The target was an LSM domain-containing protein from Aeromonas. Its site lay mostly on beta strands, with some loop residues, and mixed hydrophobic side chains with charged ones.

Target sequence: MASEHEIRSMIGKRVMLEKKSGAKFFGTLLSFQKERNRVTLGNLTIINKSGGITSTTEKRYFNADSKITPEIA

Starting nanobody (VHH): QVQLQESGGGLVQAGGSLRLSCVASGRTLSDLVVVWFRQAPGKERKFVAAIYRGNTDYAESVKGRFTISRDNAKNTVHLQMNSLKPEDTAVYYCHSMDPGIFREYWGKGTQVTVSS

Here is the predicted structure of the unmutated complex.
Amino acid sequence: MASEHEIRSMIGKRVMLEKKSGAKFFGTLLSFQKERNRVTLGNLTIINKSGGITSTTEKRYFNADSKITPEIA
Amino acid sequence: QVQLQESGGGLVQAGGSLRLSCVASGRTLSDLVVVWFRQAPGKERKFVAAIYRGNTDYAESVKGRFTISRDNAKNTVHLQMNSLKPEDTAVYYCHSMDPGIFREYWGKGTQVTVSS
């Protein structure tokens, strides 16, 4: 679980967000709303647990407590 | 070191077809998520189509007109674009991503121009 500082350092960057279900969301971290415990990702590529793929340019909201990982340098 | 090279862009009349190719060096594309994006001047980059192993997805605006496919023998991903419209005019970028170690790669883009 990333700290507020870590989350803010990733704004504007590509991240992987992983839900407990095993679904992975690869997108641009657009914003963080601490008061709602919420992050916004855009330009998503989604891999579900069965390997299905979905991509969208629409923004989606996620709980900020999700596992969020920056791209490996 | 992974490098992506797009090709197949050009000028075509509305209703025509083009086939874009994305060739990788340094890595087998079959292990990666490969996504085509496009960007018109002054606009945000938009998703077009994606392929990962046997799974594909398409933007609603291109469904039924565009087909993404992979040729493992040539380590190439193709985007077959049929029934082209002026609104398809954009620079098309090949993007690949390793979902295991989360590393992304971008091509330099290929211009597609559809005249009416």

All structures and outcomes here were computed, by comparing predicted interfaces, and none was measured. Numbering runs sequentially along each chain, without an antibody scheme, and residues belong to the binder unless marked as the target's. The baseline was the best design at each point, initially the starting nanobody.

The first candidate combined T to V at position 56, F to Y at 102 and R to V at 103, and ranked lower. In CDR3, F102 had nestled among target R14, V15, M16, F26, P70 and E71, where an added hydroxyl may have fitted poorly. No reliable pose emerged to confirm this.

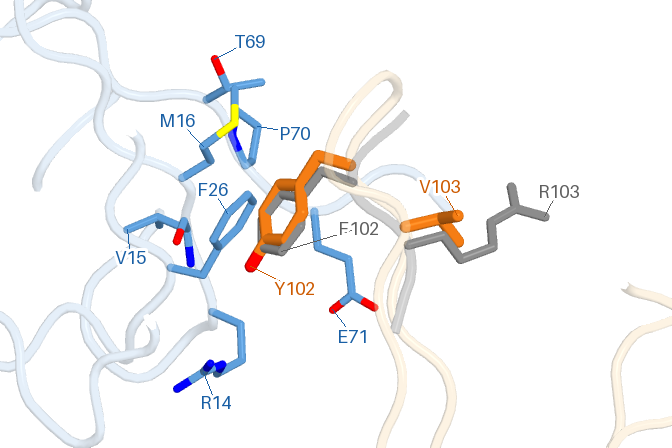
F to Y at 102 and R to V at 103, with old side chains gray, new ones orange and target residues, including M16, F26 and E71, blue. The close-ups each come from a single predicted structure, whose polar contacts are dashed; some don't hold up in repeat predictions, and the text doesn't count them.

A to L at position 50, N to R at 55 and R to F at 103 also ranked lower. In CDR2, A50 had touched target I53, and N55 had hydrogen-bonded to the backbone of target G51. Larger residues may have crowded this strand, though their placement was uncertain.

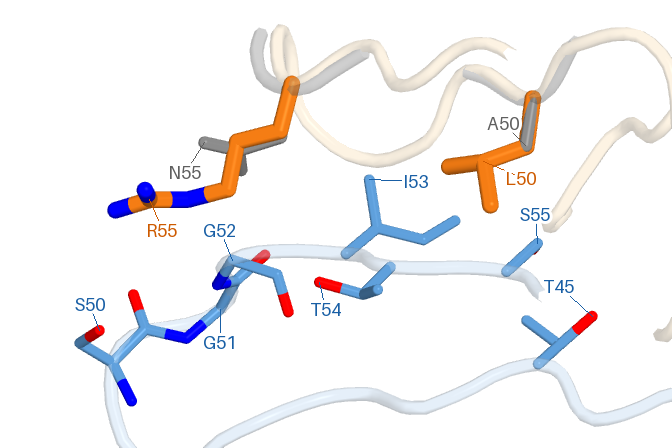
N to R at 55 and A to L at 50, overlaid on the earlier pose near target G51 and I53.

With A to S at position 50, I to V at 51 and Y to T at 52, the design ranked far lower. Y52 had covered target I47 and I53, which a short threonine probably could not span. The complex was not predicted with confidence.

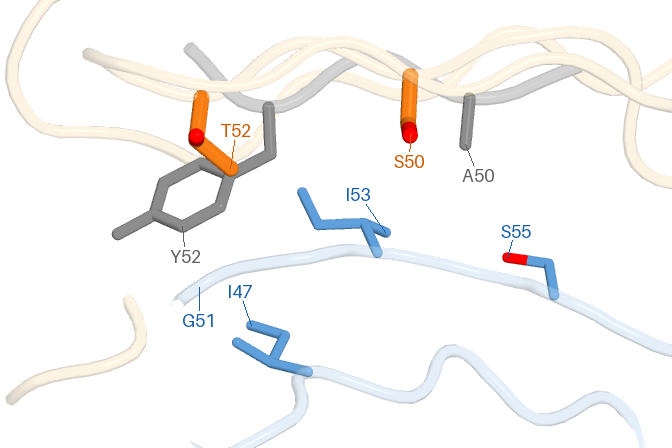
Y to T at 52 and A to S at 50, beside target I47 and I53.

Next came V to I at position 33, D to G at 98 and E to S at 104, which ranked lower. Only E104 had made substantial contacts, including a salt bridge to target R14. Losing that charge was a plausible cause, but the new pose was unreliable.

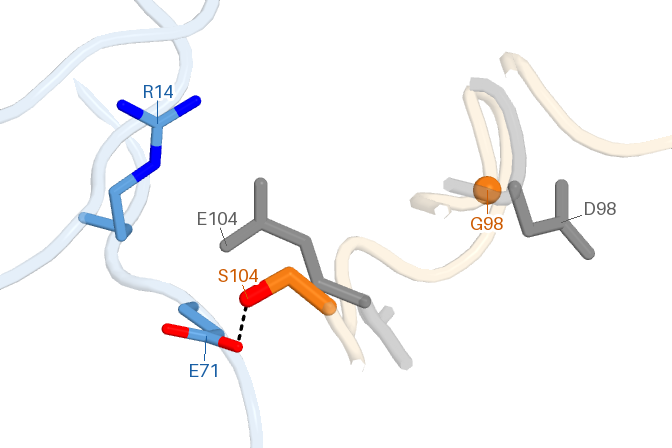
E to S at 104 and D to G at 98, with target R14 and E71.

Y to K at position 52, H to L at 95 and M to A at 97 ranked far lower. No convincing pose was found. The mutations removed both the Y52 ring and the methionine that had rested on target F26, presumably weakening two hydrophobic patches at once.

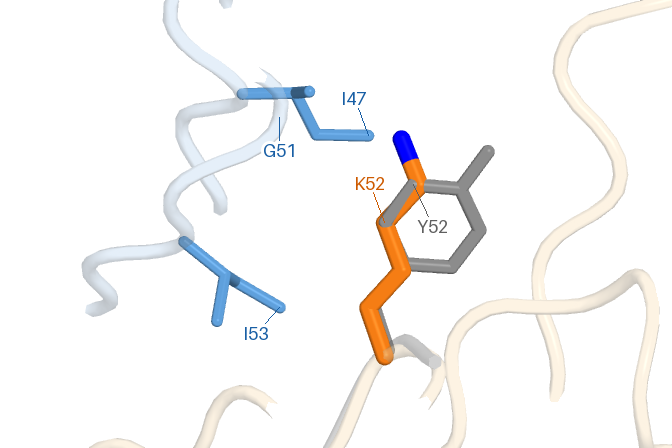
Y to K at 52, overlaid on the earlier pose near target I47 and I53.

Pairing Y to G at position 52 with D to N at 57 gave a lower rank. D57 had touched target T54 and hydrogen-bonded to the backbone of target S55. The new arrangement was uncertain, but glycine had no side chain to replace the tyrosine's packing.

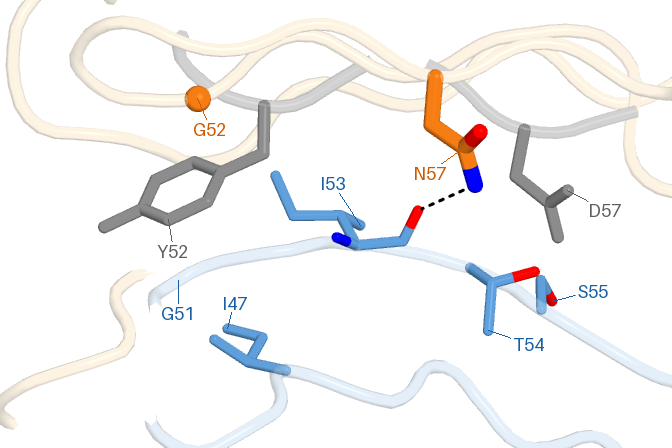
D to N at 57 and Y to G at 52, near target I53, T54 and S55.

D to R at position 57, P to V at 99 and R to K at 103 ranked far higher and became the baseline. R57 traded the aspartate's contacts for packing against target I53 and a hydrogen bond to its backbone, while Y52 gained contact with target G51. V99 kept the proline's contacts with target K24 and F26 but lost target I47. Where R103 had bonded to the backbone of target A73, K103 lay along target E71 and I72, forming a salt bridge with the first and bonding to the backbone of the second. That charge pairing probably helped, although no mutation was tested alone.

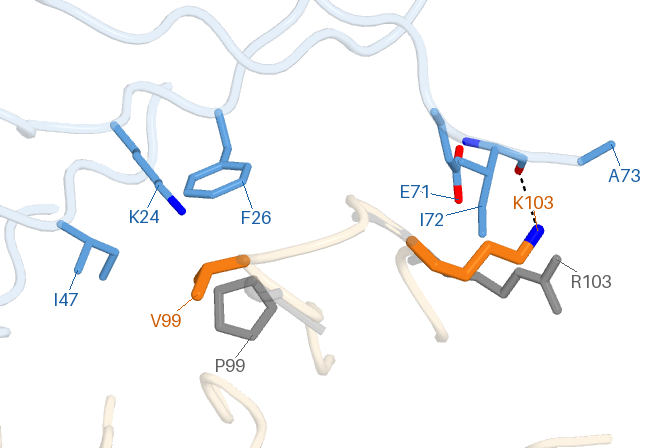
P to V at 99 and R to K at 103, with target K24, F26, E71 and I72.

A candidate carrying L to F at position 29, R to D at 57 and K to R at 103 ranked lower. Position 29 made no lasting contact either way. R103 still reached target I72 but lacked the salt bridge to target E71, suggesting that positive charge needed the right geometry. V99 also lost its backbone hydrogen bond to target K24.

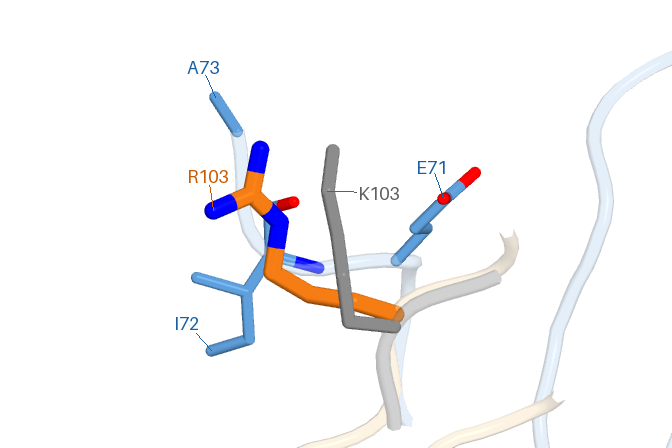
K to R at 103, beside target E71, I72 and A73.

M to F at position 97 with F to M at 102 ranked far lower. Both original residues had pressed against target F26, and the swap left no dependable pose. The two spots apparently required particular shapes as well as hydrophobicity.

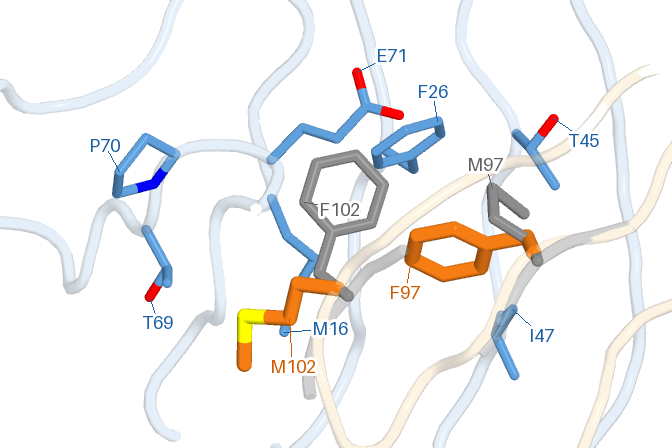
F to M at 102 and M to F at 97, around target M16, F26 and T45.

The rank was lower after R to D at position 57, V to P at 99 and E to S at 104. Proline regained target I47, and serine hydrogen-bonded to target E71. However, the salt bridge to target R14 disappeared and K103 lost some contacts, which may have outweighed the recovered packing.

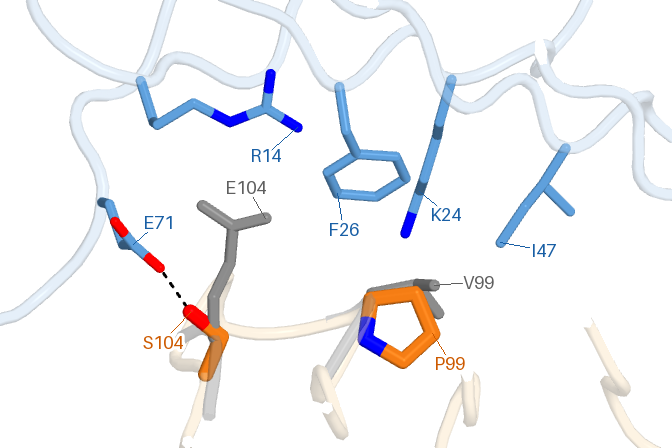
V to P at 99 and E to S at 104, with target R14, I47 and E71.

R to P at position 57, V to D at 99 and I to V at 101 ranked far lower. D99 gained a salt bridge to target K24, but placed a charge against target F26, possibly at a cost in shed water. P57 could not donate the hydrogen bond to target I53, while V101 kept the contact with target I72.

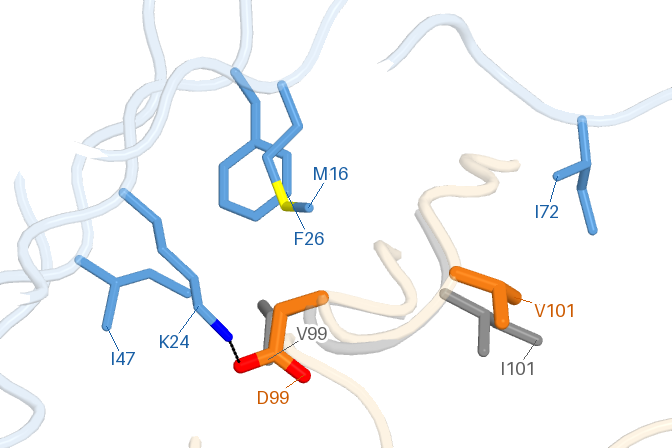
V to D at 99 and I to V at 101, near target K24, F26 and I72.

D to G at position 98 and G to D at 100 ranked higher, and both were carried forward. D98 had only grazed target F26, and G100 target M16 and K24, whereas D100 formed a salt bridge with that lysine. V99 now leaned on it too. Relocating the acid seemed to repay the loss of F102's contact with target P70 and K103's hydrogen bond to target I72.

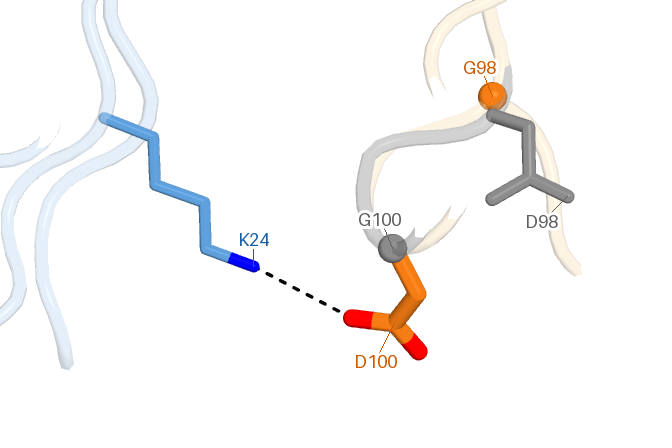
G to D at 100 and D to G at 98, with target K24.

Together, F to L at position 102, K to R at 103 and E to Q at 104 ranked far lower. They removed the aromatic ring and altered the partners of target E71 and R14. Without a trustworthy pose, their effects could not be traced.

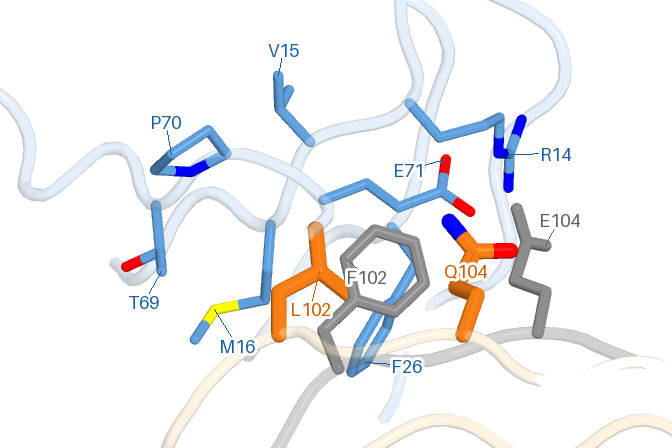
F to L at 102 and E to Q at 104, among target R14, M16, F26 and E71.

L to F at position 29, L to D at 32 and I to V at 101 ranked higher, giving a new baseline. The two CDR1 positions made no steady contact before or after, and valine touched target I72 as isoleucine had. The contacts did not explain the gain.

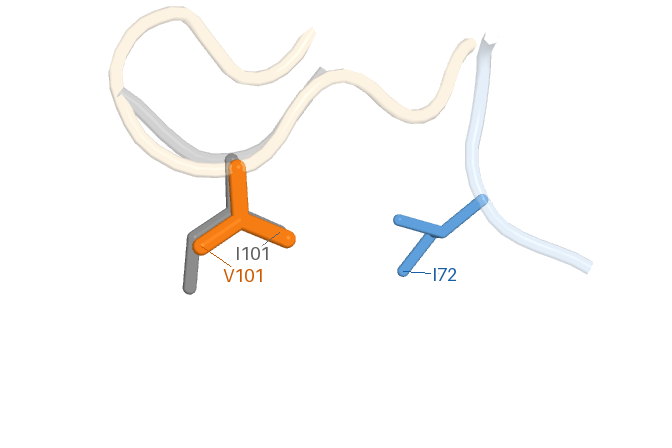
I to V at 101, beside target I72.

G to D at position 98, V to P at 99 and K to R at 103 produced a far lower rank. Proline again reached target I47, but arginine again lacked the salt bridge to target E71, and M97 lost target T45. Those losses may have dominated, with D98 offering no steady contact in return.

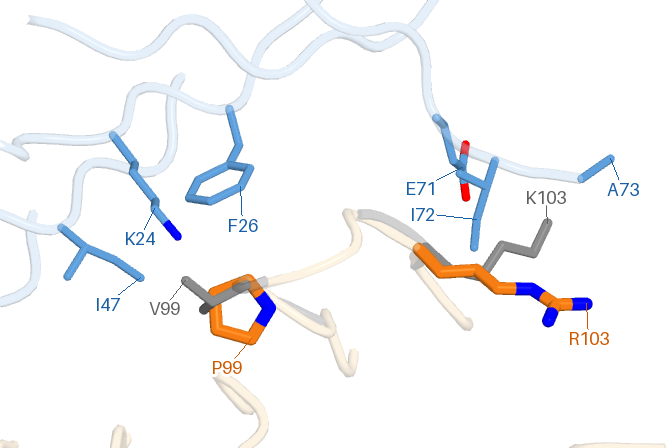
V to P at 99 and K to R at 103, with target K24, I47 and E71.

The combination of V to M at position 33, V to L at 101 and K to H at 103 ranked far lower. The valines had met target I47 and I72, respectively. The pose was uncertain, but methionine may have been too long, and a mostly neutral histidine would pair poorly with target E71.

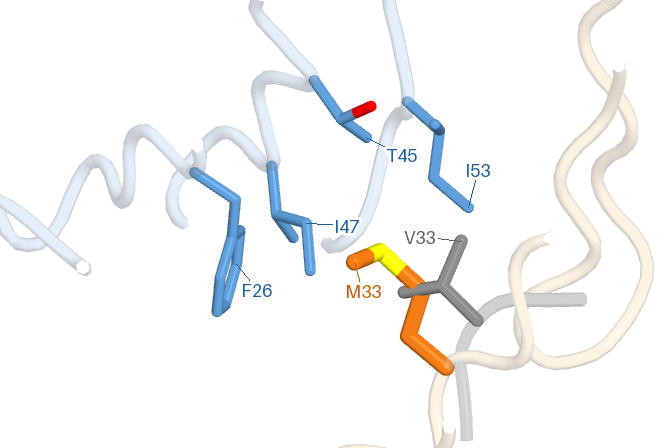
V to M at 33, near target T45, I47 and I53.

A to E at position 50 and T to N at 56 ranked far lower. T56 had only brushed target I53, while A50 sat against it. A larger, charged residue probably suited that hydrophobic spot badly, though no firm pose supported this.

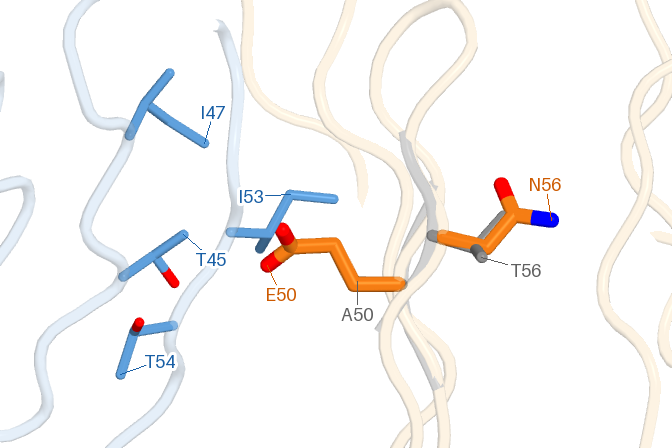
A to E at 50 and T to N at 56, overlaid on the earlier pose near target I53.

With G to D at position 98 and E to Q at 104, the candidate ranked far lower. Glutamine removed a like-charge pairing with target E71 and hydrogen-bonded to it, but gave up the salt bridge to target R14, which likely mattered more. Farther away, F47 lost its packing against target S55, as did A50 and R57 against target I53.

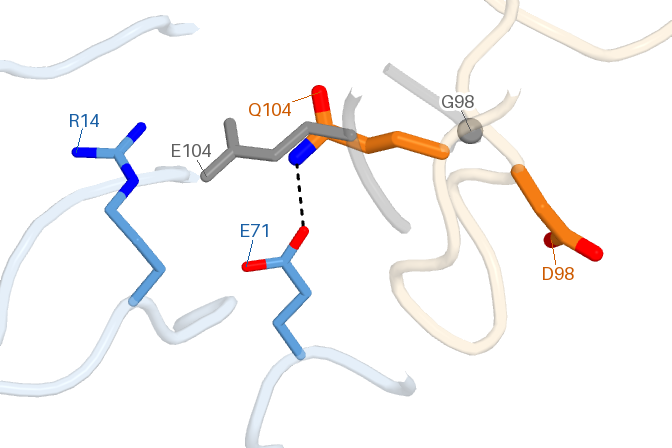
E to Q at 104 and G to D at 98, with target R14 and E71.

The best design carried F29, D32, R57, G98, V99, D100, V101 and K103. It ranked far higher than the start, and its interface was predicted with confidence.

Final sequence: QVQLQESGGGLVQAGGSLRLSCVASGRTFSDDVVVWFRQAPGKERKFVAAIYRGNTRYAESVKGRFTISRDNAKNTVHLQMNSLKPEDTAVYYCHSMGVDVFKEYWGKGTQVTVSS

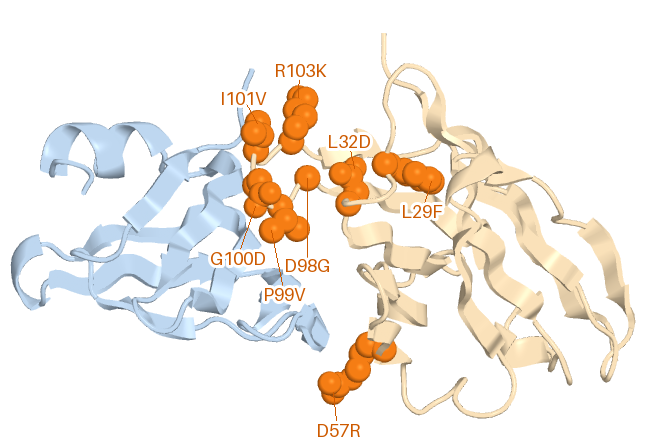
The final complex, with the target pale blue, the binder pale orange and mutated side chains as orange spheres.

The predictions favored a CDR3 with a hydrophobic center and matched charges around it. F102 lay against target M16 and F26 and paired its backbone with target I72, supported by nonpolar M97, V99 and V101. Around these, D100 met target K24, K103 met target E71, and E104 met target R14, with glycine retained at 98. On the other side of the site, the favored arrangement was a small A50 and aromatic Y52 against target I53, V33 against target I47, and framework F47 against target S55, with N55 and R57 bonding to the target's backbone.

Since mutations always came in groups, the changes to avoid were inferences: bulk or charge at 50, loss of the ring at 52, replacement of M97 or F102, an acid at 99, arginine or histidine at 103, and a neutral residue at 104.